# Mutating a nanobody against an RNA polymerase alpha domain

The target is a Phocaeicola protein containing an RNA polymerase alpha subunit C-terminal domain; the sequence shown may be only part of it. The site is a largely helical surface with adjoining loops, and the binder is a 121-residue nanobody. Nothing here has been measured: every structure and outcome is computed.

Target: MGIVEKKLRTMAIRALCQGGFMKVNWCMRNEVKYTIESINVEVLIGTPDEDFKKYRGVGDKVLVEILKIRDKVKSLYNYD

Starting nanobody: QVQLQESGGGLEQPGGSLRLSCATSGVTSSIFLIGWYRQAPGKQRELVATFTRSGNTVYADFVEGRFTISRDNAKNTVYLQMNGLRPEDTAVYYCHAARYDSSTRKFYHYWGQGTQVTVSS

Backbone model:
Amino acid sequence: MGIVEKKLRTMAIRALCQGGFMKVNWCMRNEVKYTIESINVEVLIGTPDEDFKKYRGVGDKVLVEILKIRDKVKSLYNYD
Amino acid sequence: QVQLQESGGGLEQPGGSLRLSCATSGVTSSIFLIGWYRQAPGKQRELVATFTRSGNTVYADFVEGRFTISRDNAKNTVYLQMNGLRPEDTAVYYCHAARYDSSTRKFYHYWGQGTQVTVSS
């Protein structure tokens, strides 16, 4: 993961935290860990793509990173 | 498919009340979000209130306790009780549903036609 991609992912995580979609847990050594609450997960997965742009700092490039995070959350959820 | 039909919009005075209804039909068992968005002219669409599958409710900050989302699952209907209406609440209100289809492994969004709410003195 390059420096630009890591920065965009950090901005995406900040926007999702600002919007109340997730909590951010900090690790001293290197990585933002996040805690996903069930109420926020369903709203995250159910938010139309373009609606994320209303949060500060979310343009087209940050939106792509938000959708990557959302897709990872989708893959971890059982919706059967 | 999911079909959504709104009703209950109209013209109100500031401080007044309206109750919006959204009748749902079709493939409803896999809906995991159902609720309300609004869009004023020249503004981006924004979430107002929604139910999650876990049974929780989520409200936008601007609601400030003035609106209440509720549902009657026997009637497949979701309501938005709007009290303390303000001119800035003037918008088209849309019912929205998000559904997950386990057979296609895809997420789908459904929108109603919208119902106009106008708040003027």
């Amino acid at each position: 993961m390059g420096i630009v991609e890591k920065k965009l992912r950090t901005m995406a995580i900040r926007a999702l935290c600002q919007g109340g979609f997730m909590k951010v847990n900090w690790c001293m050594r290197n990585e933002v860990k996040y805690t996903i609450e069930s109420i926020n997960v369903e709203v995250l997965i159910g938010t139309p793509d373009e609606d994320f742009k209303k949060y500060r700092g979310v343009g087209d490039k940050v939106l792509v990173e938000i959708l990557k995070i959302r897709d990872k959350v989708k893959s971890l959820y059982n919706y059967d | 498919q999911v079909q959504l039909q709104e009703s209950g919009g109209g013209l109100e005075q500031p401080g007044g009340s309206l109750r919006l209804s959204c009748a749902t039909s079709g493939v409803t068992s896999s809906i995991f979000l159902i609720g309300w968005y609004r869009q004023a002219p020249g503004k981006q669409r924004e979430l107002v209130a929604t139910f999650t599958r876990s049974g929780n409710t989520v409200y936008a900050d601007f609601v400030e306790g003035r609106f209440t989302i509720s549902r009657d699952n026997a009637k497949n209907t979701v309501y938005l009780q709007m009290n303390g209406l303000r001119p800035e609440d003037t918008a088209v209100y849309y019912c929205h549903a998000a559904r997950y289809d386990s057979s296609t492994r895809k997420f789908y969004h459904y929108w109603g036609q919208g119902t106009q709410v106008t708040v003027s003195s």

Numbering runs sequentially along each chain, without an antibody scheme. At the start, the binder's CDR2 residues T52, R53 and S54 hydrogen bond to target E42, while CDR1 residues F32 and L33 cover the same helix. CDR3 reaches target P48, K74 and Y79, and framework R45 forms a salt bridge with target D51.

Each step mutates the binder and compares it with the parent sequence, the best design up to that point.

## Step 1

Does the T52H, S54L variant gain or lose affinity for the target?

Prediction: It loses affinity. Both CDR2 hydroxyl residues hydrogen bond to target E42 in the parent, whereas the variant has no reliable pose. Leucine cannot donate a side-chain hydrogen bond and histidine is bulkier than threonine, so either could be responsible.

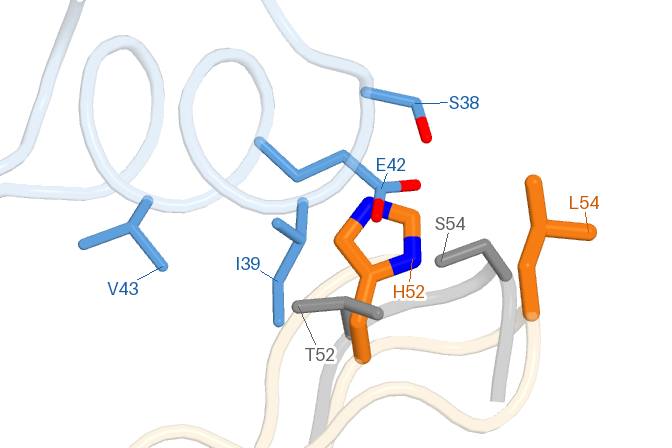
T52H and S54L overlaid on the parent pose near target E42 and V43, with old side chains gray, new ones orange and target residues blue. The close-ups each come from a single predicted structure, whose polar contacts are dashed; some don't hold up in repeat predictions, and the text doesn't count them.

## Step 2

Is the binder improved by N56W with H109L?

Prediction: It appears not; binding worsens. N56 in CDR2 has no steady contact, but H109 in CDR3 rests against target G46 and P48. The variant's placement is uncertain, and the added tryptophan cannot be separated from the lost histidine.

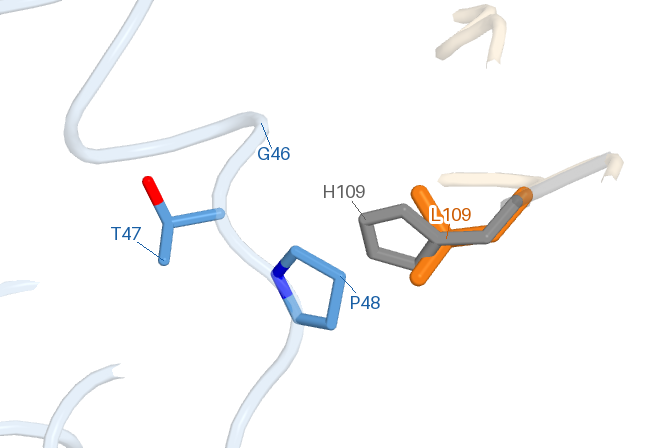
H109L overlaid on the parent pose beside target G46, T47 and P48.

## Step 3

Is binding increased, decreased or unchanged by R53P with F107Y?

Prediction: Decreased, with no dependable pose. The backbone of binder R53 hydrogen bonds to target E42, and proline lacks an amide hydrogen. F107 lies against target I45, K74 and Y79, where an added hydroxyl might also fit poorly.

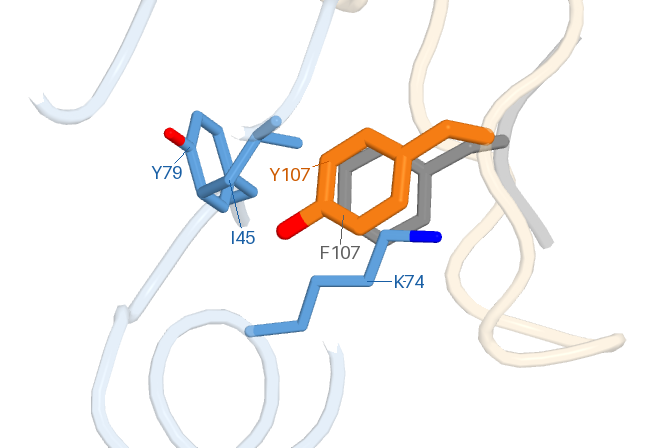
F107Y overlaid on the parent pose among target I45, K74 and Y79.

## Step 4

Does A98P give the target a stronger partner than the parent sequence?

Prediction: No, a weaker one. A98, at the base of CDR3, only grazes target G46, yet the variant finds no convincing position. So small a contact explains little; proline may instead distort the loop's backbone.

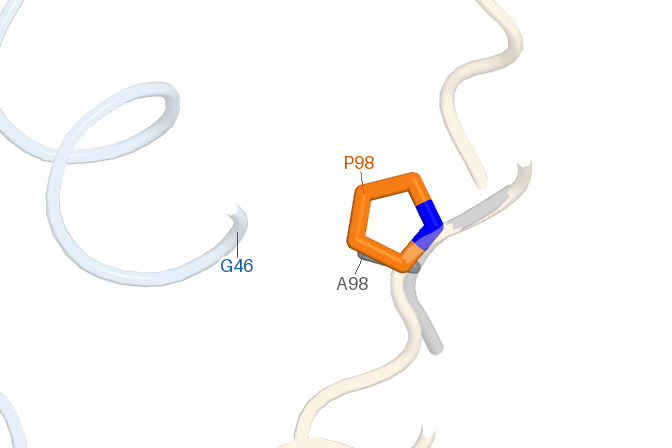
A98P overlaid on the parent pose next to target G46.

## Step 5

Would S102W leave the nanobody binding any differently?

Prediction: Yes, more weakly. S102 in CDR3 has no lasting contact to lose, and the variant cannot be placed reliably. The contacts offer no explanation, though a large indole could disturb the loop.

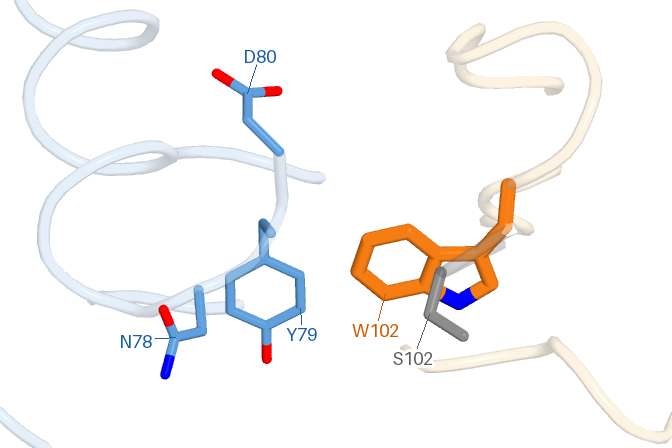
S102W with target N78, Y79 and D80.

## Step 6

Does F32Y with T52E reduce binding?

Prediction: Yes, it reduces it, and the pose becomes uncertain. Binder F32 lies on target E42, I45 and G46, while T52 hydrogen bonds to E42. Glutamate at 52 would face a like charge, a plausible penalty, but the tyrosine may contribute too.

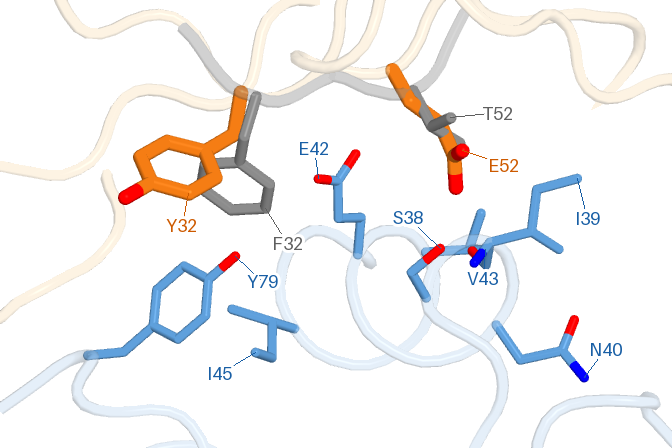
F32Y and T52E near target E42, V43, I45 and Y79.

## Step 7

Does the H109G variant gain or lose affinity?

Prediction: It loses affinity. Glycine removes the ring that covers target G46 and P48, and no trustworthy pose remains. Together with step 2, this suggests that histidine's flat, polar ring suits this spot.

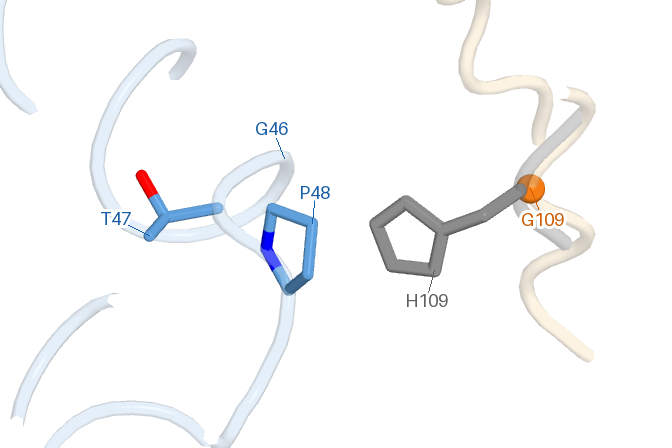
H109G overlaid on the parent pose by target G46, T47 and P48.

## Step 8

Is the binder improved by L33Q?

Prediction: It appears not; binding worsens. L33 in CDR1 nestles against target E42, V43 and G46, while the glutamine variant has no settled placement. A polar amide is probably a poor substitute on this mostly nonpolar patch.

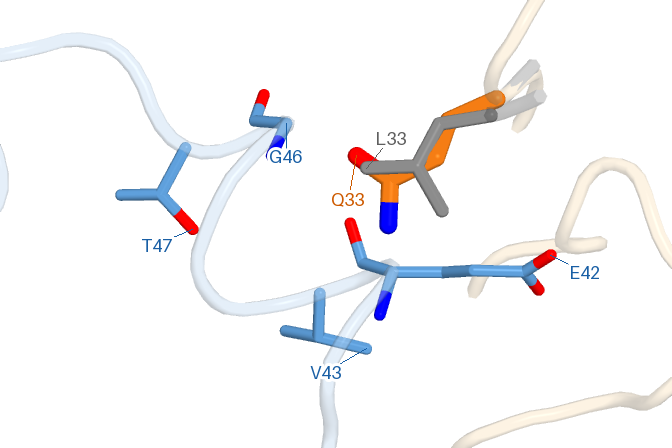
L33Q facing target E42, V43, G46 and T47.

## Step 9

Classify binding with Y100L and R105K as increased, decreased or unchanged.

Prediction: Increased. In CDR3, L100 gives up the tyrosine's contact with target Y79, while K105 touches target D80, where arginine had no steady contact. Binder F107 shifts from target K74 and Y79 toward G46, which binder H109 leaves. Lysine suits an acidic neighbour, although no salt bridge appears and this step cannot divide the credit. Both mutations enter the parent sequence.

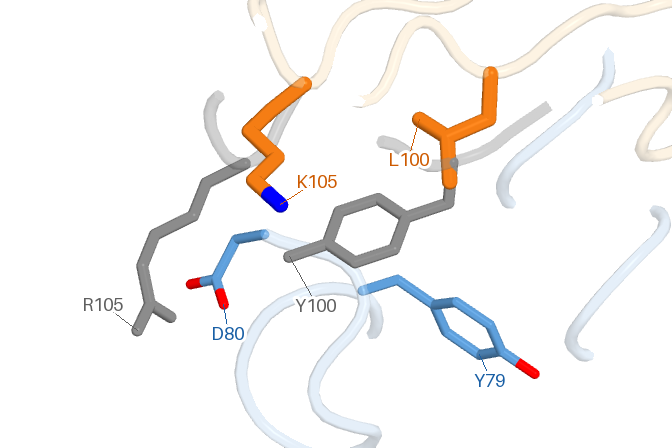
Y100L and R105K beside target Y79 and D80.

## Step 10

Does T52S give the target a stronger partner than the parent sequence?

Prediction: Yes, a stronger one. Serine keeps threonine's hydrogen bond and packing with target E42. Elsewhere, binder Y37 gains contact with target D51, binder T50 with V43, and binder L100 with Y79. Removing a methyl group while keeping the hydroxyl may let the surfaces settle together. T52S is carried forward.

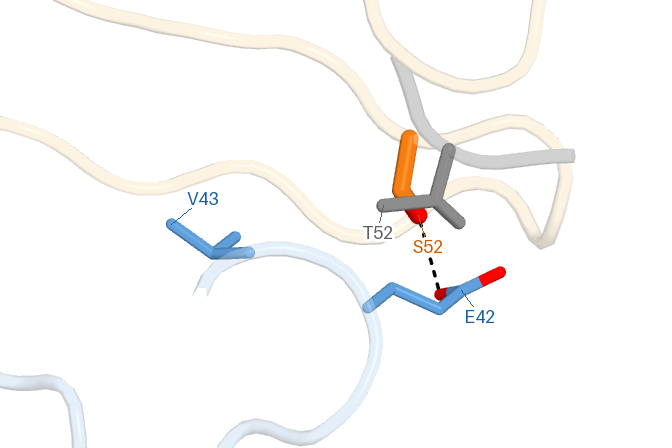
T52S next to target E42 and V43.

## Step 11

Would F32R leave the nanobody binding any differently?

Prediction: Yes, much more weakly. Binder F32 now sits against target E42, I45 and Y79, and arginine leaves no credible pose. Despite the nearby glutamate, a flexible, charged side chain seems unable to replace the phenyl ring's packing.

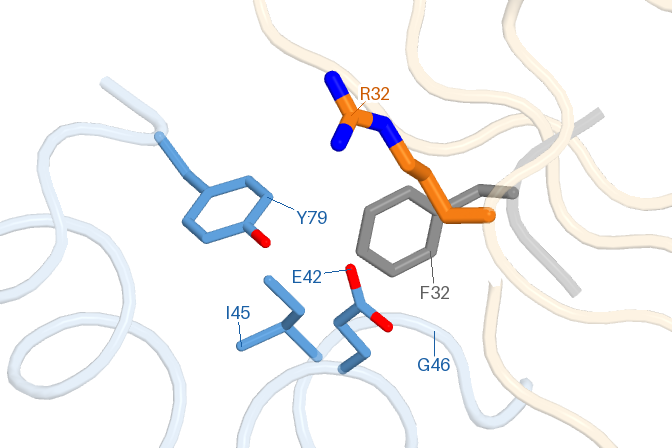
F32R among target E42, I45, G46 and Y79.

## Step 12

Does F32M with S54N reduce binding?

Prediction: Yes, sharply, and the complex loses its defined arrangement. Methionine stays nonpolar but lacks the ring lying on target I45 and Y79. Asparagine replaces a hydroxyl bonded to target E42 with a larger amide. Either change could account for the loss.

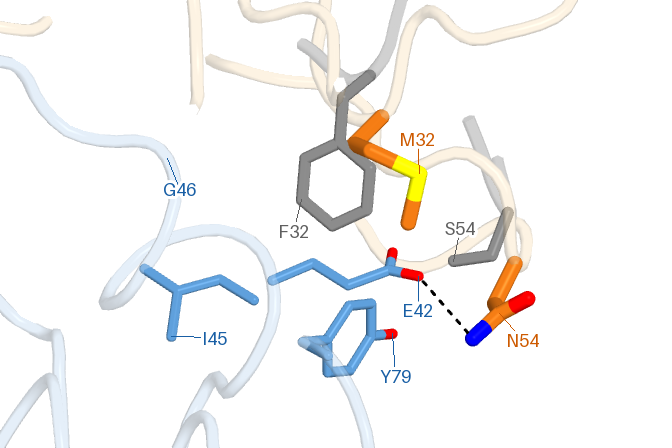
F32M and S54N with target E42, I45, G46 and Y79.

## Step 13

Does the S52T, N56T variant gain or lose affinity?

Prediction: It loses affinity. Binder position 52 still hydrogen bonds to target E42, and position 56 brushes it before and after. However, binder Y37 and L100 lose their contacts with target D51 and Y79. This undoes gains from step 10, pointing to the restored methyl group, though N56T may share the cost.

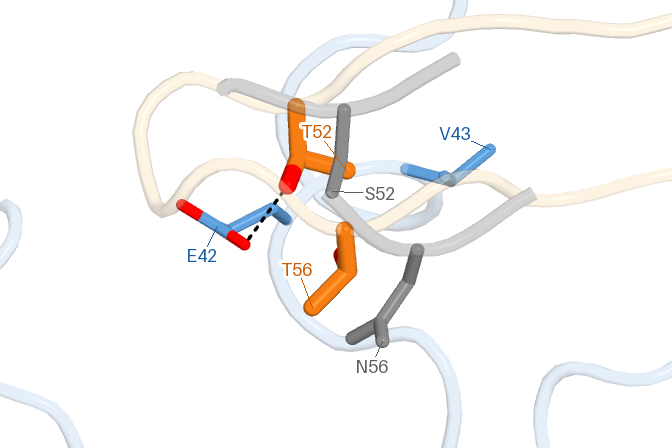
S52T and N56T near target E42 and V43.

## Step 14

Is the binder improved by K105R with H109D?

Prediction: It appears not; binding worsens greatly. In the parent, K105 meets target D80 and H109 meets target P48; the variant has no reliable pose. Aspartate puts a charge against a nonpolar proline ring, but its effect is mixed with that of arginine.

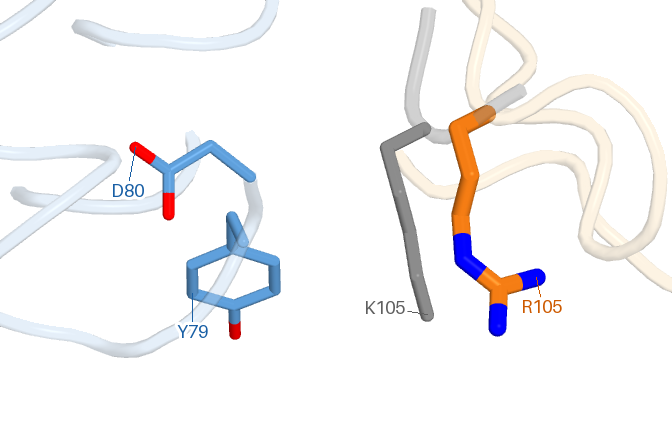
K105R overlaid on the parent pose near target Y79 and D80.

## Step 15

Is binding increased, decreased or unchanged by K105R alone?

Prediction: Decreased. Arginine only skims target D80, where lysine packs. Binder F32 moves from target Y79 to G46, and binder F107 does the reverse. Both side chains at 105 are positive, so shape probably matters. The larger loss in step 14 suggests that H109D adds its own penalty.

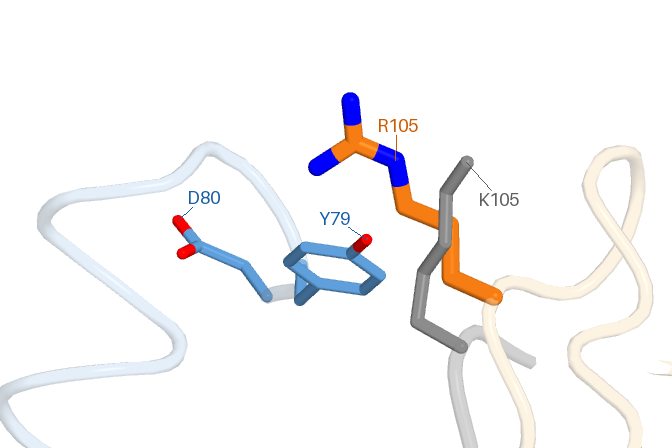
K105R beside target Y79 and D80.

## Step 16

Does L33W with S54K give the target a stronger partner than the parent sequence?

Prediction: No, a far weaker one, without a dependable placement. Tryptophan may be too large for leucine's place against target E42, V43 and G46. Lysine complements the charge of E42 but may be too long to replace serine's hydrogen bond. Neither effect is isolated.

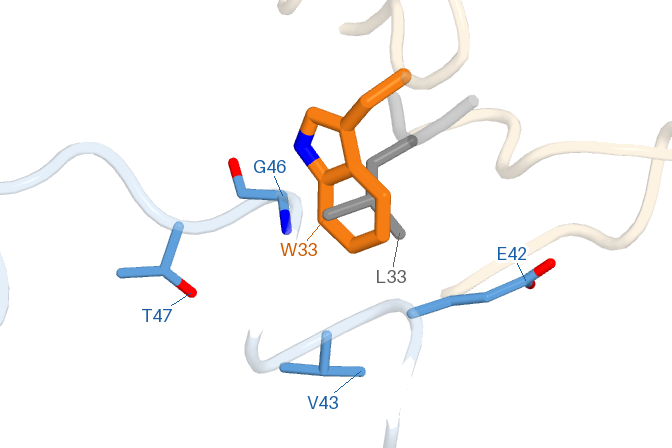
L33W facing target E42, V43, G46 and T47.

## Step 17

Would F32L with T50L leave the nanobody binding any differently?

Prediction: Yes, much more weakly, and the pose is unresolved. One leucine removes the ring against target E42, I45 and Y79; the other enlarges a CDR2 residue touching target V43. Nonpolar character alone may be insufficient at 32, though crowding at 50 could also explain the result.

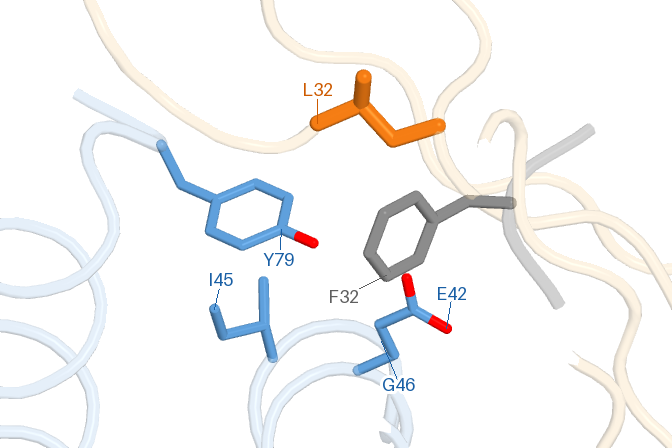
F32L among target E42, I45, G46 and Y79.

## Step 18

Does I34V with L100H reduce binding?

Prediction: No, it increases it. Position 34 in CDR1 has no steady target contact in either form. H100 keeps leucine's packing on target Y79 and adds a hydrogen bond to its backbone. Binder F32 and H109 regain target G46, F107 replaces F32 on Y79 while leaving G46, and binder T50 leaves target V43. The new bond is a likely contributor, but an indirect effect of I34V remains possible. Both mutations are kept.

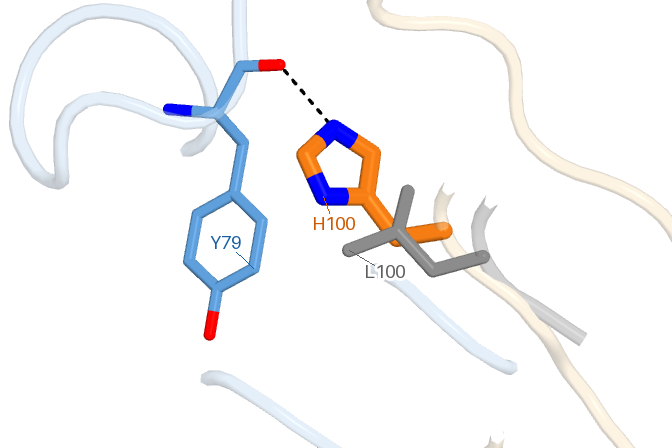
L100H against target Y79.

## Step 19

Does the H100Y, K105R variant gain or lose affinity?

Prediction: It loses affinity. Tyrosine keeps the packing and backbone hydrogen bond at target Y79 and also touches target D80, but arginine again scarcely reaches D80. Since K105R alone is unfavorable in step 15, the loss need not come from tyrosine.

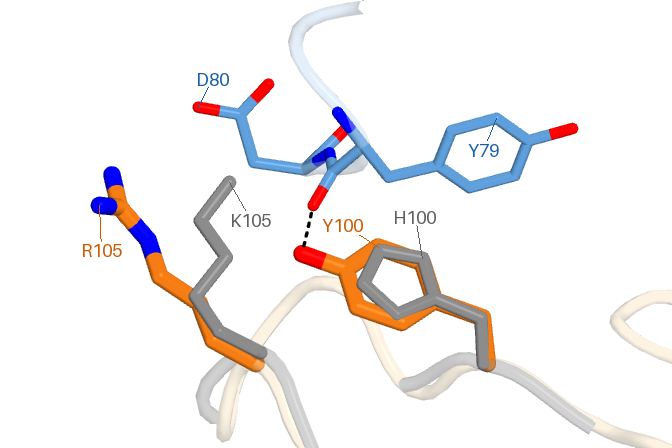
H100Y and K105R beside target Y79 and D80.

## The resulting design

The best design comes from step 18 and differs from the start by I34V, T52S, Y100H and R105K. It is predicted to bind far better than the starting nanobody, with moderate confidence in the modelled interface.

Final nanobody: QVQLQESGGGLEQPGGSLRLSCATSGVTSSIFLVGWYRQAPGKQRELVATFSRSGNTVYADFVEGRFTISRDNAKNTVYLQMNGLRPEDTAVYYCHAARHDSSTKKFYHYWGQGTQVTVSS

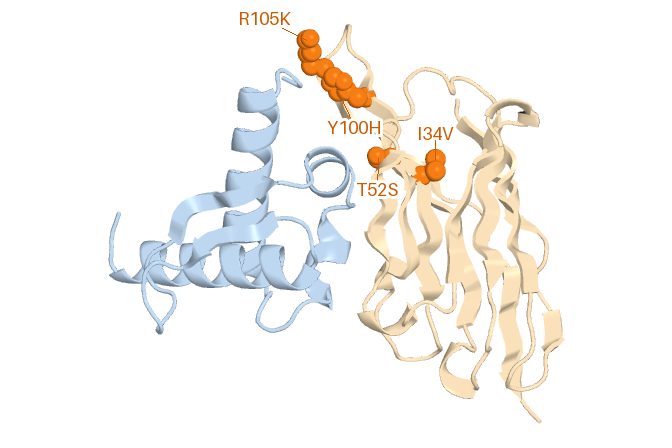
The whole final complex, with the target pale blue, the binder pale orange and side chains that differ from the start as orange spheres.

## What this target wants from a binder

Around target E42, the predictions favor small hydroxyl side chains: serine at binder positions 52 and 54. Along the same helix, they favor F32 against target I45 and G46, and L33 against V43 and G46. Every variant altering 32, 33 or 54 fares worse, although only F32R and L33Q are tested alone.

In CDR3, they favor histidine at 109 over target G46 and P48, with F107 retained against target I45, K74 and Y79. Lysine is preferred to arginine at 105, beside target D80. Histidine at 100 both packs on target Y79 and bonds to its backbone, though tyrosine can do the same.

The framework adds modelled salt bridges from binder R45 to target D51 and binder E46 to target K54, plus packing from Y37 on D51 and W111 on P48. No step mutates these positions.

The predictions argue against arginine at 32, glutamine at 33, proline at 98, tryptophan at 102 and glycine at 109. Paired mutations also caution, less firmly, against bulky or charged residues at 52 and 54 and aspartate at 109.